The target was a DUF4351 domain-containing protein from Clostridiaceae, or possibly one domain of it. Its site was a helical surface on which hydrophobic side chains lay among charged and polar ones.

Target sequence: MTEVGKMIRDDGVREGMEKGIEKGIEKGIEKGIEKGKAELLVKQLTKKFGNLSEEYENKIMKLSDRVLDIISIDIFELESLDELDKYF

Starting design, an 84-residue minibinder: SIIEEIIEEVEKKMIKKLKEEGLSDKEIKIIKKYARKQIEFNVDIYLEDEEEDMNVEEFIEFVAAISAQAYITYARLEEEAENQ

Modelled complex:
């Protein structure tokens, strides 16, 4: 492995998203995105509705990737935090 | 403006990811219409968050990825509904 090979490996996280991937690296990236996705959703909801309860934040952090995707788009149609209950 | 440039770059990278996943030009055109406000909303959150650890380039890649994933999820849900 040359020095250029090491540099490509260090940047391979983003490259891997483009090509499909080495399984171990791909799995680690997906988990990092899921966590970041949930954290961003908490910020989105806070901006739209104000402070979330600790209970709601904990529930959001435990949601699956698929459900997080759905909420991140539906958020623009939500009128209140109570509507989140349908996703839990 | 710089904000508009960030938004356009996020949109560009999101579109690239959608094409790589095999979405048609028609599907992407529809997604682009809805994604603009989502992207603007997320950029506003980033700019207002003084404790944000991501630099602007990392943020652009992150939002482009999660936006693309969200719309792909929605496309799959619509397929599932049609097959029922």
């Amino acid at each position: 492995m040359t020095e250029v090979g090491k540099m490509i490996r260090d940047d391979g996280v983003r490259e891997g998203m483009e090509k499909g991937i080495e399984k171990g690296i791909e799995k680690g990236i997906e988990k990092g995105i899921e966590k970041g996705k949930a954290e961003l959703l908490v910020k989105q909801l806070t901006k739209k509705f104000g402070n979330l309860s600790e209970e709601y934040e904990n529930k959001i952090m435990k949601l699956s990737d698929r459900v997080l995707d759905i909420i991140s788009i539906d958020i623009f149609e939500l009128e209140s935090l109570d509507e989140l209950d349908k996703y839990f | 403006s710089i904000i508009e440039e960030i938004i356009e770059e996020v949109e560009k990278k999101m579109i690239k990811k959608l094409k790589e996943e095999g979405l048609s030009d028609k599907e992407i055109k529809i997604i682009k219409k809805y994604a603009r406000k989502q992207i603007e909303f997320n950029v506003d959150i980033y700019l207002e968050d003084e404790e944000e650890d991501m630099n602007v380039e990392e943020f652009i890649e992150f939002v482009a990825a999660i936006s693309a994933q969200a719309y792909i999820t929605y496309a799959r849900l619509e397929e599932e509904a049609e097959n029922q």

All structures and binding effects described here were computed, not measured. Each variant was built on the best design so far, the incumbent, and compared with it.

The first variant combined Asp44Tyr in binder helix 2 with Phe62Gln in helix 3. Asp44 had only grazed target Lys47, while Phe62 lay against target Gly36 and Leu40. Predicted binding went down. Tyr44 found no lasting partner and Gln62 merely brushed Gly36, suggesting a cost from lost hydrophobic contact, although the changes were not separated.

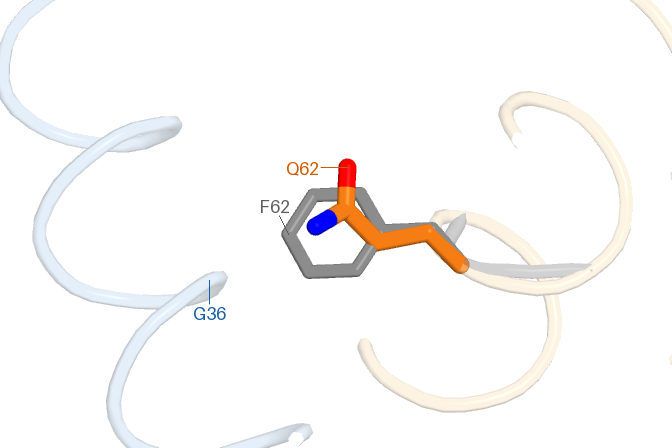
Phe62Gln beside target Gly36, with the old side chain gray, the new one orange and the target blue. Only one of the repeated predictions is pictured each time, with dashes for its possible hydrogen bonds; the text follows the consensus of the predictions, so the two can differ.

Lys17Phe, Phe41Met, Tyr71Phe and Tyr74Leu spanned all three helices. Lys17 had no stable contact; Phe41 touched target Gln44, Lys47 and Phe76; both tyrosines met target Ile73, and Tyr74 also touched Ile70 and hydrogen-bonded to Asp74. Modelled association was on par with the incumbent, which was retained. Met41 lost Lys47 and Leu74 kept only Ile73, but Phe71 added target Ile8 and binder Asn42 reached target Leu40, so gains may have offset losses.

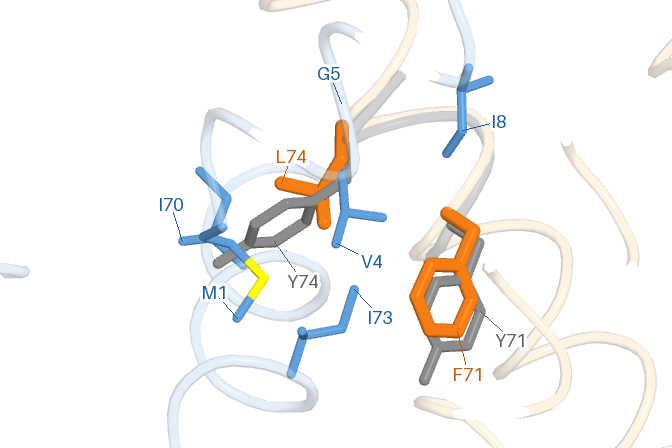
Tyr74Leu and Tyr71Phe, with target residues including Ile8, Ile70 and Ile73.

Gln38His altered a helix 2 residue that rested on target Phe76. Its computed effect on binding was negligible, and it was not kept. Histidine rested on the same ring, apparently an equivalent contact in this background.

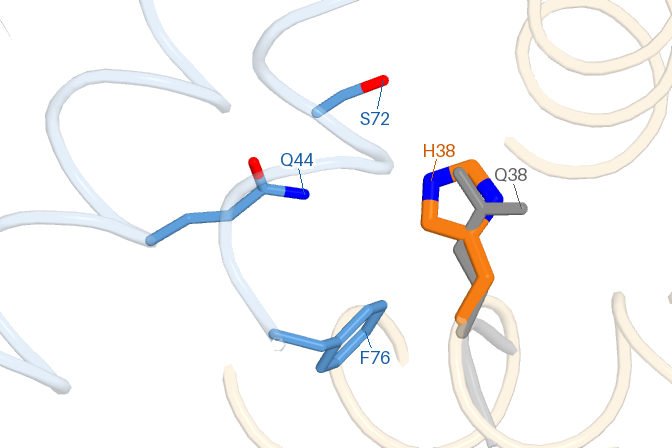
Gln38His with target Gln44, Ser72 and Phe76.

Phe41His, Gln69His, Ala70Gly and Tyr74Ile came next. Besides the two aromatic residues already described, these replaced helix 3 residues Gln69, hydrogen-bonded to target Lys37, and Ala70, seated against target Asp69 and Ile73. By prediction, this variant might well bind far less tightly than the incumbent. It could not be placed reliably on the target, leaving no contacts to interpret. A more polar ring at 41 and a helix-weakening glycine were plausible contributors.

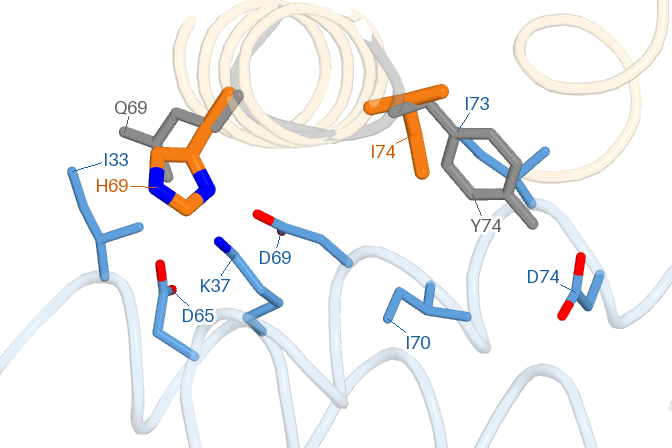
Gln69His and Tyr74Ile overlaid on the incumbent's pose, near target Lys37, Asp69, Ile73 and Asp74.

Lys37Arg, Gln38His and Asn42Asp in helix 2 were joined by Ile66Val in helix 3. Binder Lys37 and Gln38 had touched target Phe76, Asn42 had hydrogen-bonded to target Gln44, and Ile66 had leaned on target Lys37. Classified as affinity-enhancing in the prediction, this variant became the incumbent. All those contacts persisted, and His38 added hydrogen bonds to the backbone of target Ser72 and Ile73. These may have helped, but Gln38His alone had been neutral, so any benefit from it seemed to depend on the accompanying changes.

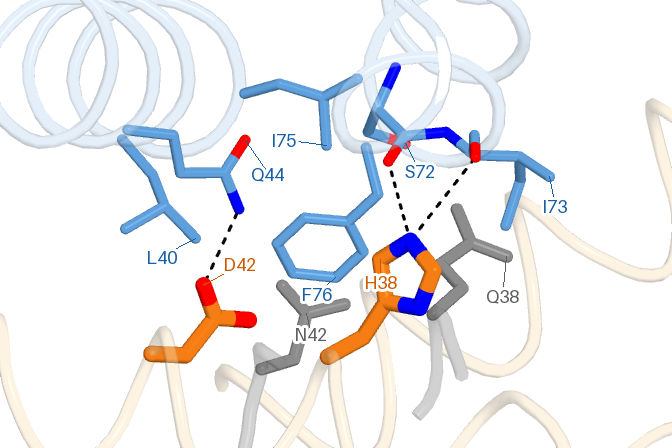
Gln38His and Asn42Asp, with target residues including Gln44, Ser72, Ile73 and Phe76.

Gln69Ser shortened the helix 3 side chain that hydrogen-bonded to target Lys37. Predicted binding was flat, and glutamine stayed. Serine bonded to both Lys37 and target Asp69, but binder Phe62 slipped off target Ile33, which it had reached in the incumbent. A small hydroxyl side chain appeared sufficient here without being an advantage.

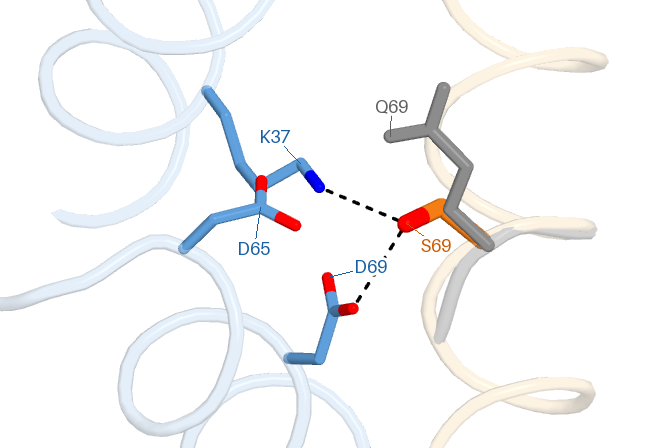
Gln69Ser with target Lys37, Asp65 and Asp69.

Tyr74Leu was then made alone, replacing the helix 3 ring that touched target Ile73 and hydrogen-bonded to Asp74. Modelled association was favored over the incumbent, and the change was carried forward. Leucine kept Ile73 without the hydrogen bond; as the pose shifted, binder His38 also settled against Ile73 and Phe62 left target Ile33. A smaller aliphatic side chain may have allowed a closer fit around Ile73, a benefit not evident in the earlier combination containing it.

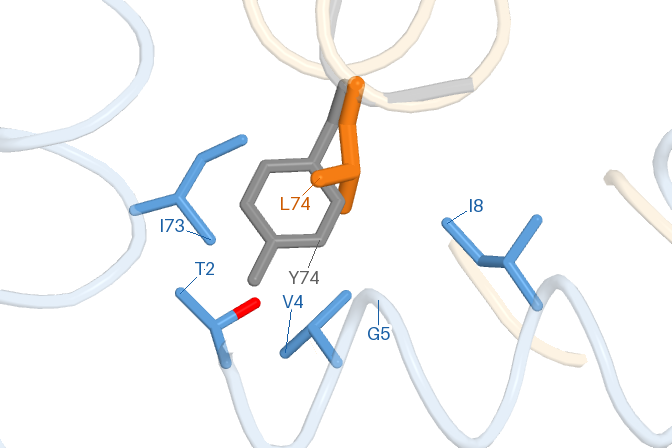
Tyr74Leu, with target residues including Val4, Ile8 and Ile73.

Ala35Ser, at a helix 2 position without lasting contact, was paired with Gln69Ser, at the partner of target Lys37. The predicted effect on binding was essentially null, and neither was adopted. Ser35 stayed unengaged, while Ser69 again bonded to target Lys37 and Asp69. The extra bond may have done little more than replace one to water.

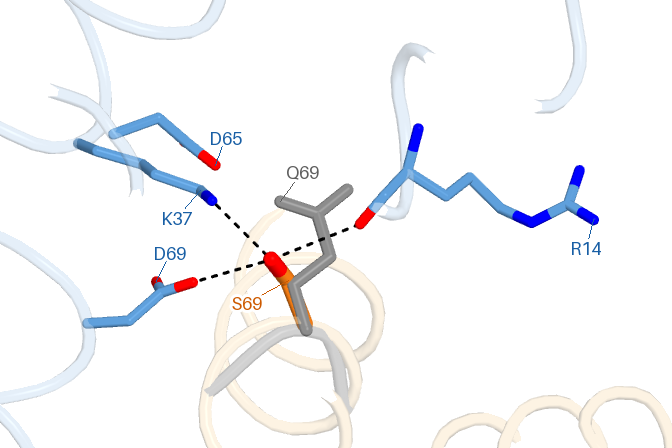
Gln69Ser with target Arg14, Lys37, Asp65 and Asp69.

Ile45Phe and Asp49Trp introduced aromatic rings in helix 2 and the following loop. Ile45 had lain against target Lys43, Gln44 and Lys47, and Asp49 had formed a salt bridge with Lys43. The computation indicated that this variant might well bind much less tightly than the incumbent. Both rings reached target Leu40, but the bridge from 49 vanished, as did those from binder Glu48 to Lys47 and Glu52 to Lys43. His38 also stopped packing against target Ile73. Added hydrophobic contact probably could not replace charge pairing with these lysines.

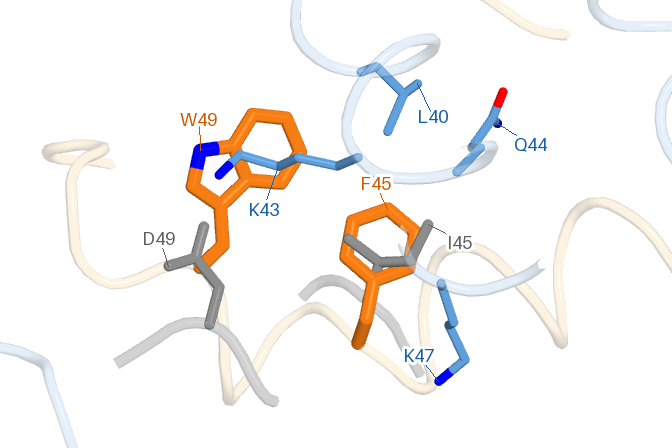
Ile45Phe and Asp49Trp with target Leu40, Lys43, Gln44 and Lys47.

Arg37Tyr and Phe41Leu in helix 2 accompanied Ala75Phe and Arg76Met in helix 3. Arg37 and Phe41 had shared target Phe76, with Phe41 also meeting Gln44 and Lys47; the other two had no persistent partners. The set was classed as strongly affinity-reducing in the prediction. Tyr37 retained Phe76, but Leu41 and His38 lost it, and His38 lost its backbone bond to target Ile73. New contacts from Phe75 to target Ile8, Val13 and Met17, and from Met76 to target Ile25, seemingly could not compensate for the disruption around Phe76.

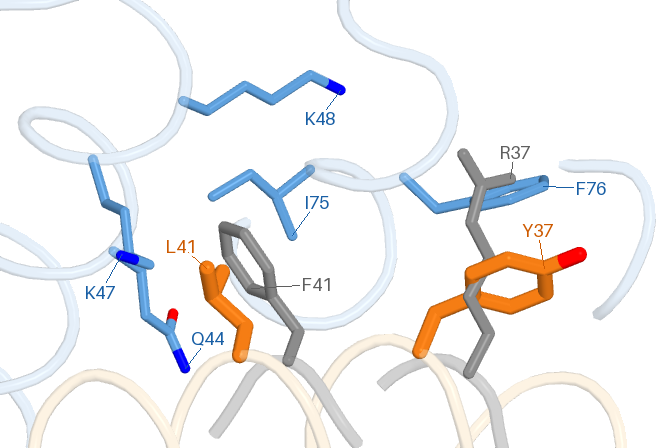
Phe41Leu and Arg37Tyr, with target residues including Gln44, Lys47 and Phe76.

Phe41Asp and Gln69Val replaced, respectively, the ring against target Gln44, Lys47 and Phe76 and the amide bonded to target Lys37. Predicted binding fell sharply, and no dependable arrangement of the complex emerged. A charge beside Phe76, the absence of a hydrogen-bonding side chain at 69, or both could have been responsible.

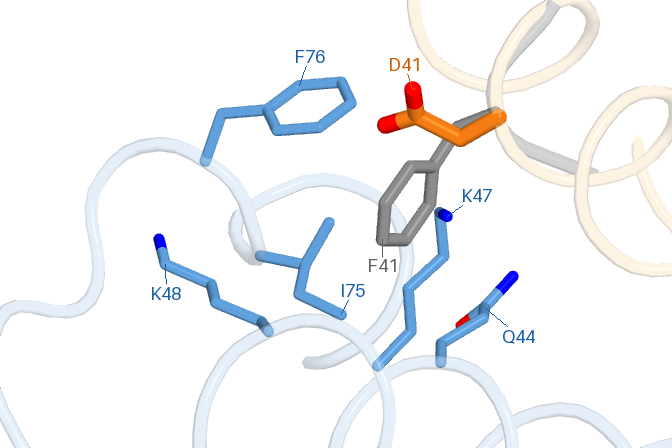
Phe41Asp overlaid on the incumbent's pose, near target Gln44, Lys47 and Phe76.

Glu82Ala changed a residue near the end of helix 3 that had no regular target contact. Computed association matched that of the incumbent, which stayed. Alanine was likewise unengaged, and although binder Phe62 regained target Ile33, that contact apparently counted for little.

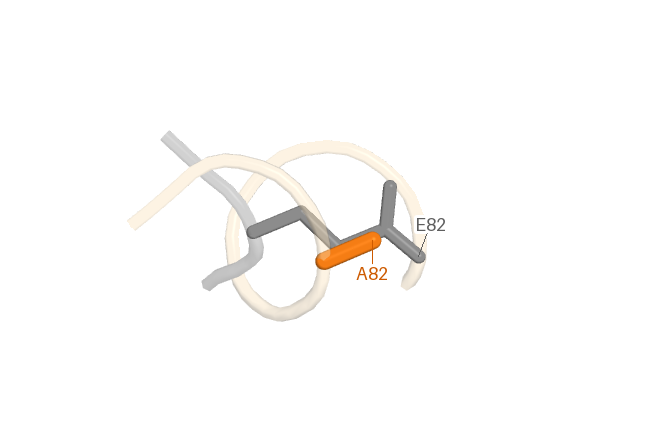
Glu82Ala, with no target residue near enough to draw.

Glu52Ile replaced a loop residue salt-bridged to target Lys43, while Phe62Tyr altered the helix 3 ring against target Gly36 and Leu40. The expected effect on binding was neutral, and the pair was set aside. Ile52 and binder Asp49 lay against Lys43; Tyr62 touched target Ile33 and Leu40 and hydrogen-bonded to the Gly36 backbone. These gains may have balanced the lost bridge.

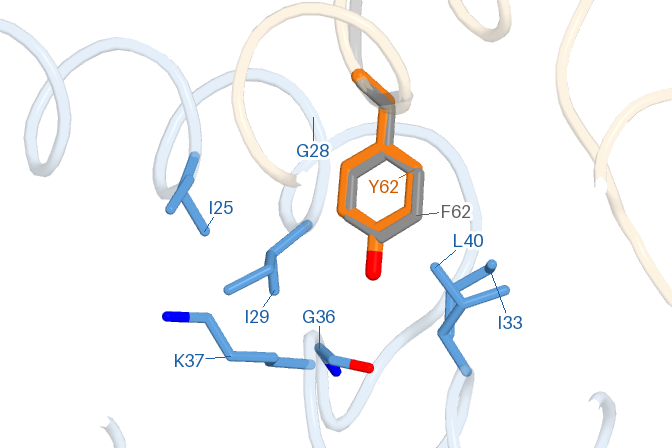
Phe62Tyr, with target residues including Ile33, Gly36 and Leu40.

Ile72Thr made a helix 3 position with no sustained target contact more polar. As modelled, this variant might well bind as tightly as the incumbent, which it did not replace. Threonine also found no partner, the likely reason it made little difference.

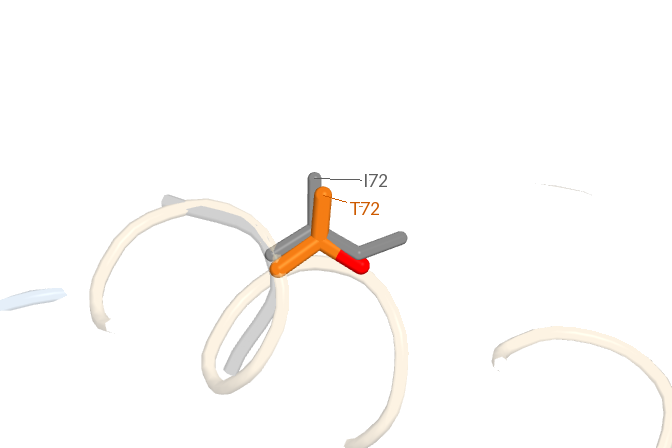
Ile72Thr, with no target residue close enough to show.

Glu82Lys reversed the charge at the unengaged position late in helix 3. It was classified as affinity-neutral by prediction and was not retained. Lysine formed no stable contact, presumably lying too far from the target for its charge to matter.

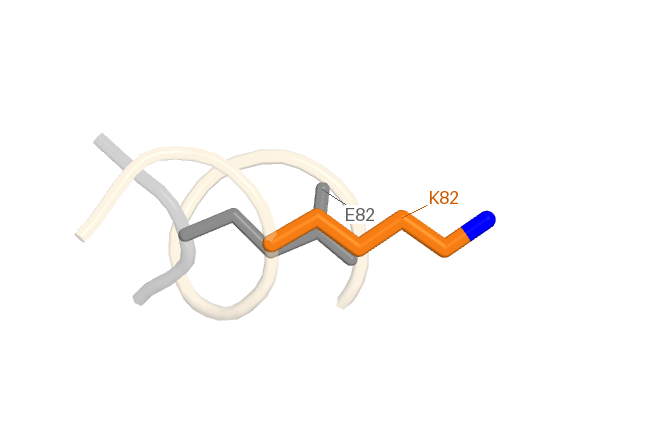
Glu82Lys, with no target residue within drawing range.

Tyr34Met in helix 2 and Ala65Thr in helix 3 replaced two residues without consistent target contacts. Predicted binding went up, and the variant became the incumbent. Neither new side chain engaged the target steadily. The pose shifted and binder Phe62 regained target Ile33, but that had also happened with the neutral Glu82Ala, so the contacts did not explain the gain.

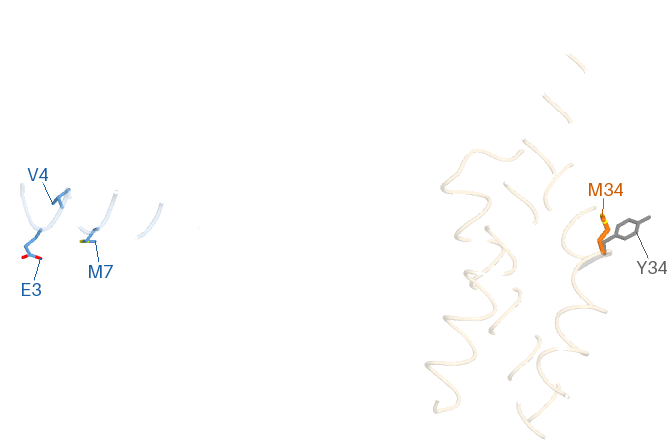
Tyr34Met with target Glu3, Val4 and Met7.

This design was the best overall, with a confidently modelled interface and predicted binding far better than at the start. It carried Tyr34Met, Lys37Arg, Gln38His, Asn42Asp, Ala65Thr, Ile66Val and Tyr74Leu.

Final sequence: SIIEEIIEEVEKKMIKKLKEEGLSDKEIKIIKKMARRHIEFDVDIYLEDEEEDMNVEEFIEFVATVSAQAYITLARLEEEAENQ

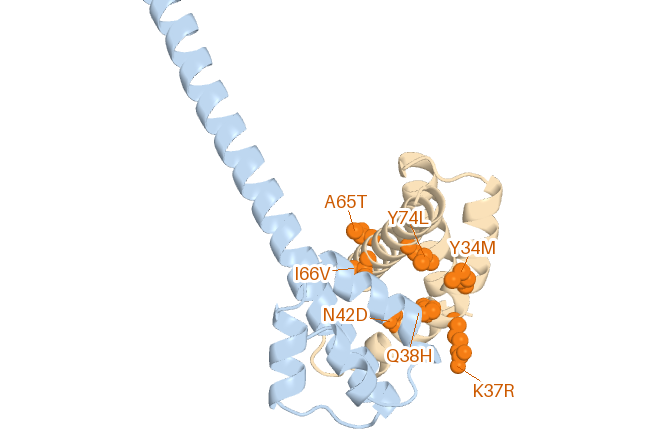
The final complex, with the target pale blue, the binder pale orange and side chains that differ from the start as orange spheres.

Overall, the predictions favored a binder that enclosed target Phe76 with Arg37, His38 and Phe41, and target Ile73 with His38, Ala70, Tyr71 and Leu74, the histidine also bonding to the target backbone. Leucine over tyrosine at 74 was the only gain isolated by a single change; the others came in groups. The favored design also had an aromatic residue at 62 against target Leu40, aliphatic residues at 45, 66 and 77, and hydrogen-bonding side chains at 42, 69 and 73 for target Gln44, Lys37 and Asp69, with glutamine or serine serving at 69. Acidic residues at 48, 49 and 52 paired with target Lys43 and Lys47, and one at 80 with target Arg66. The predictions disfavored combinations that stripped contacts from Phe76, put polar residues at 41 or 62, or traded the lysine salt bridges for bulky rings.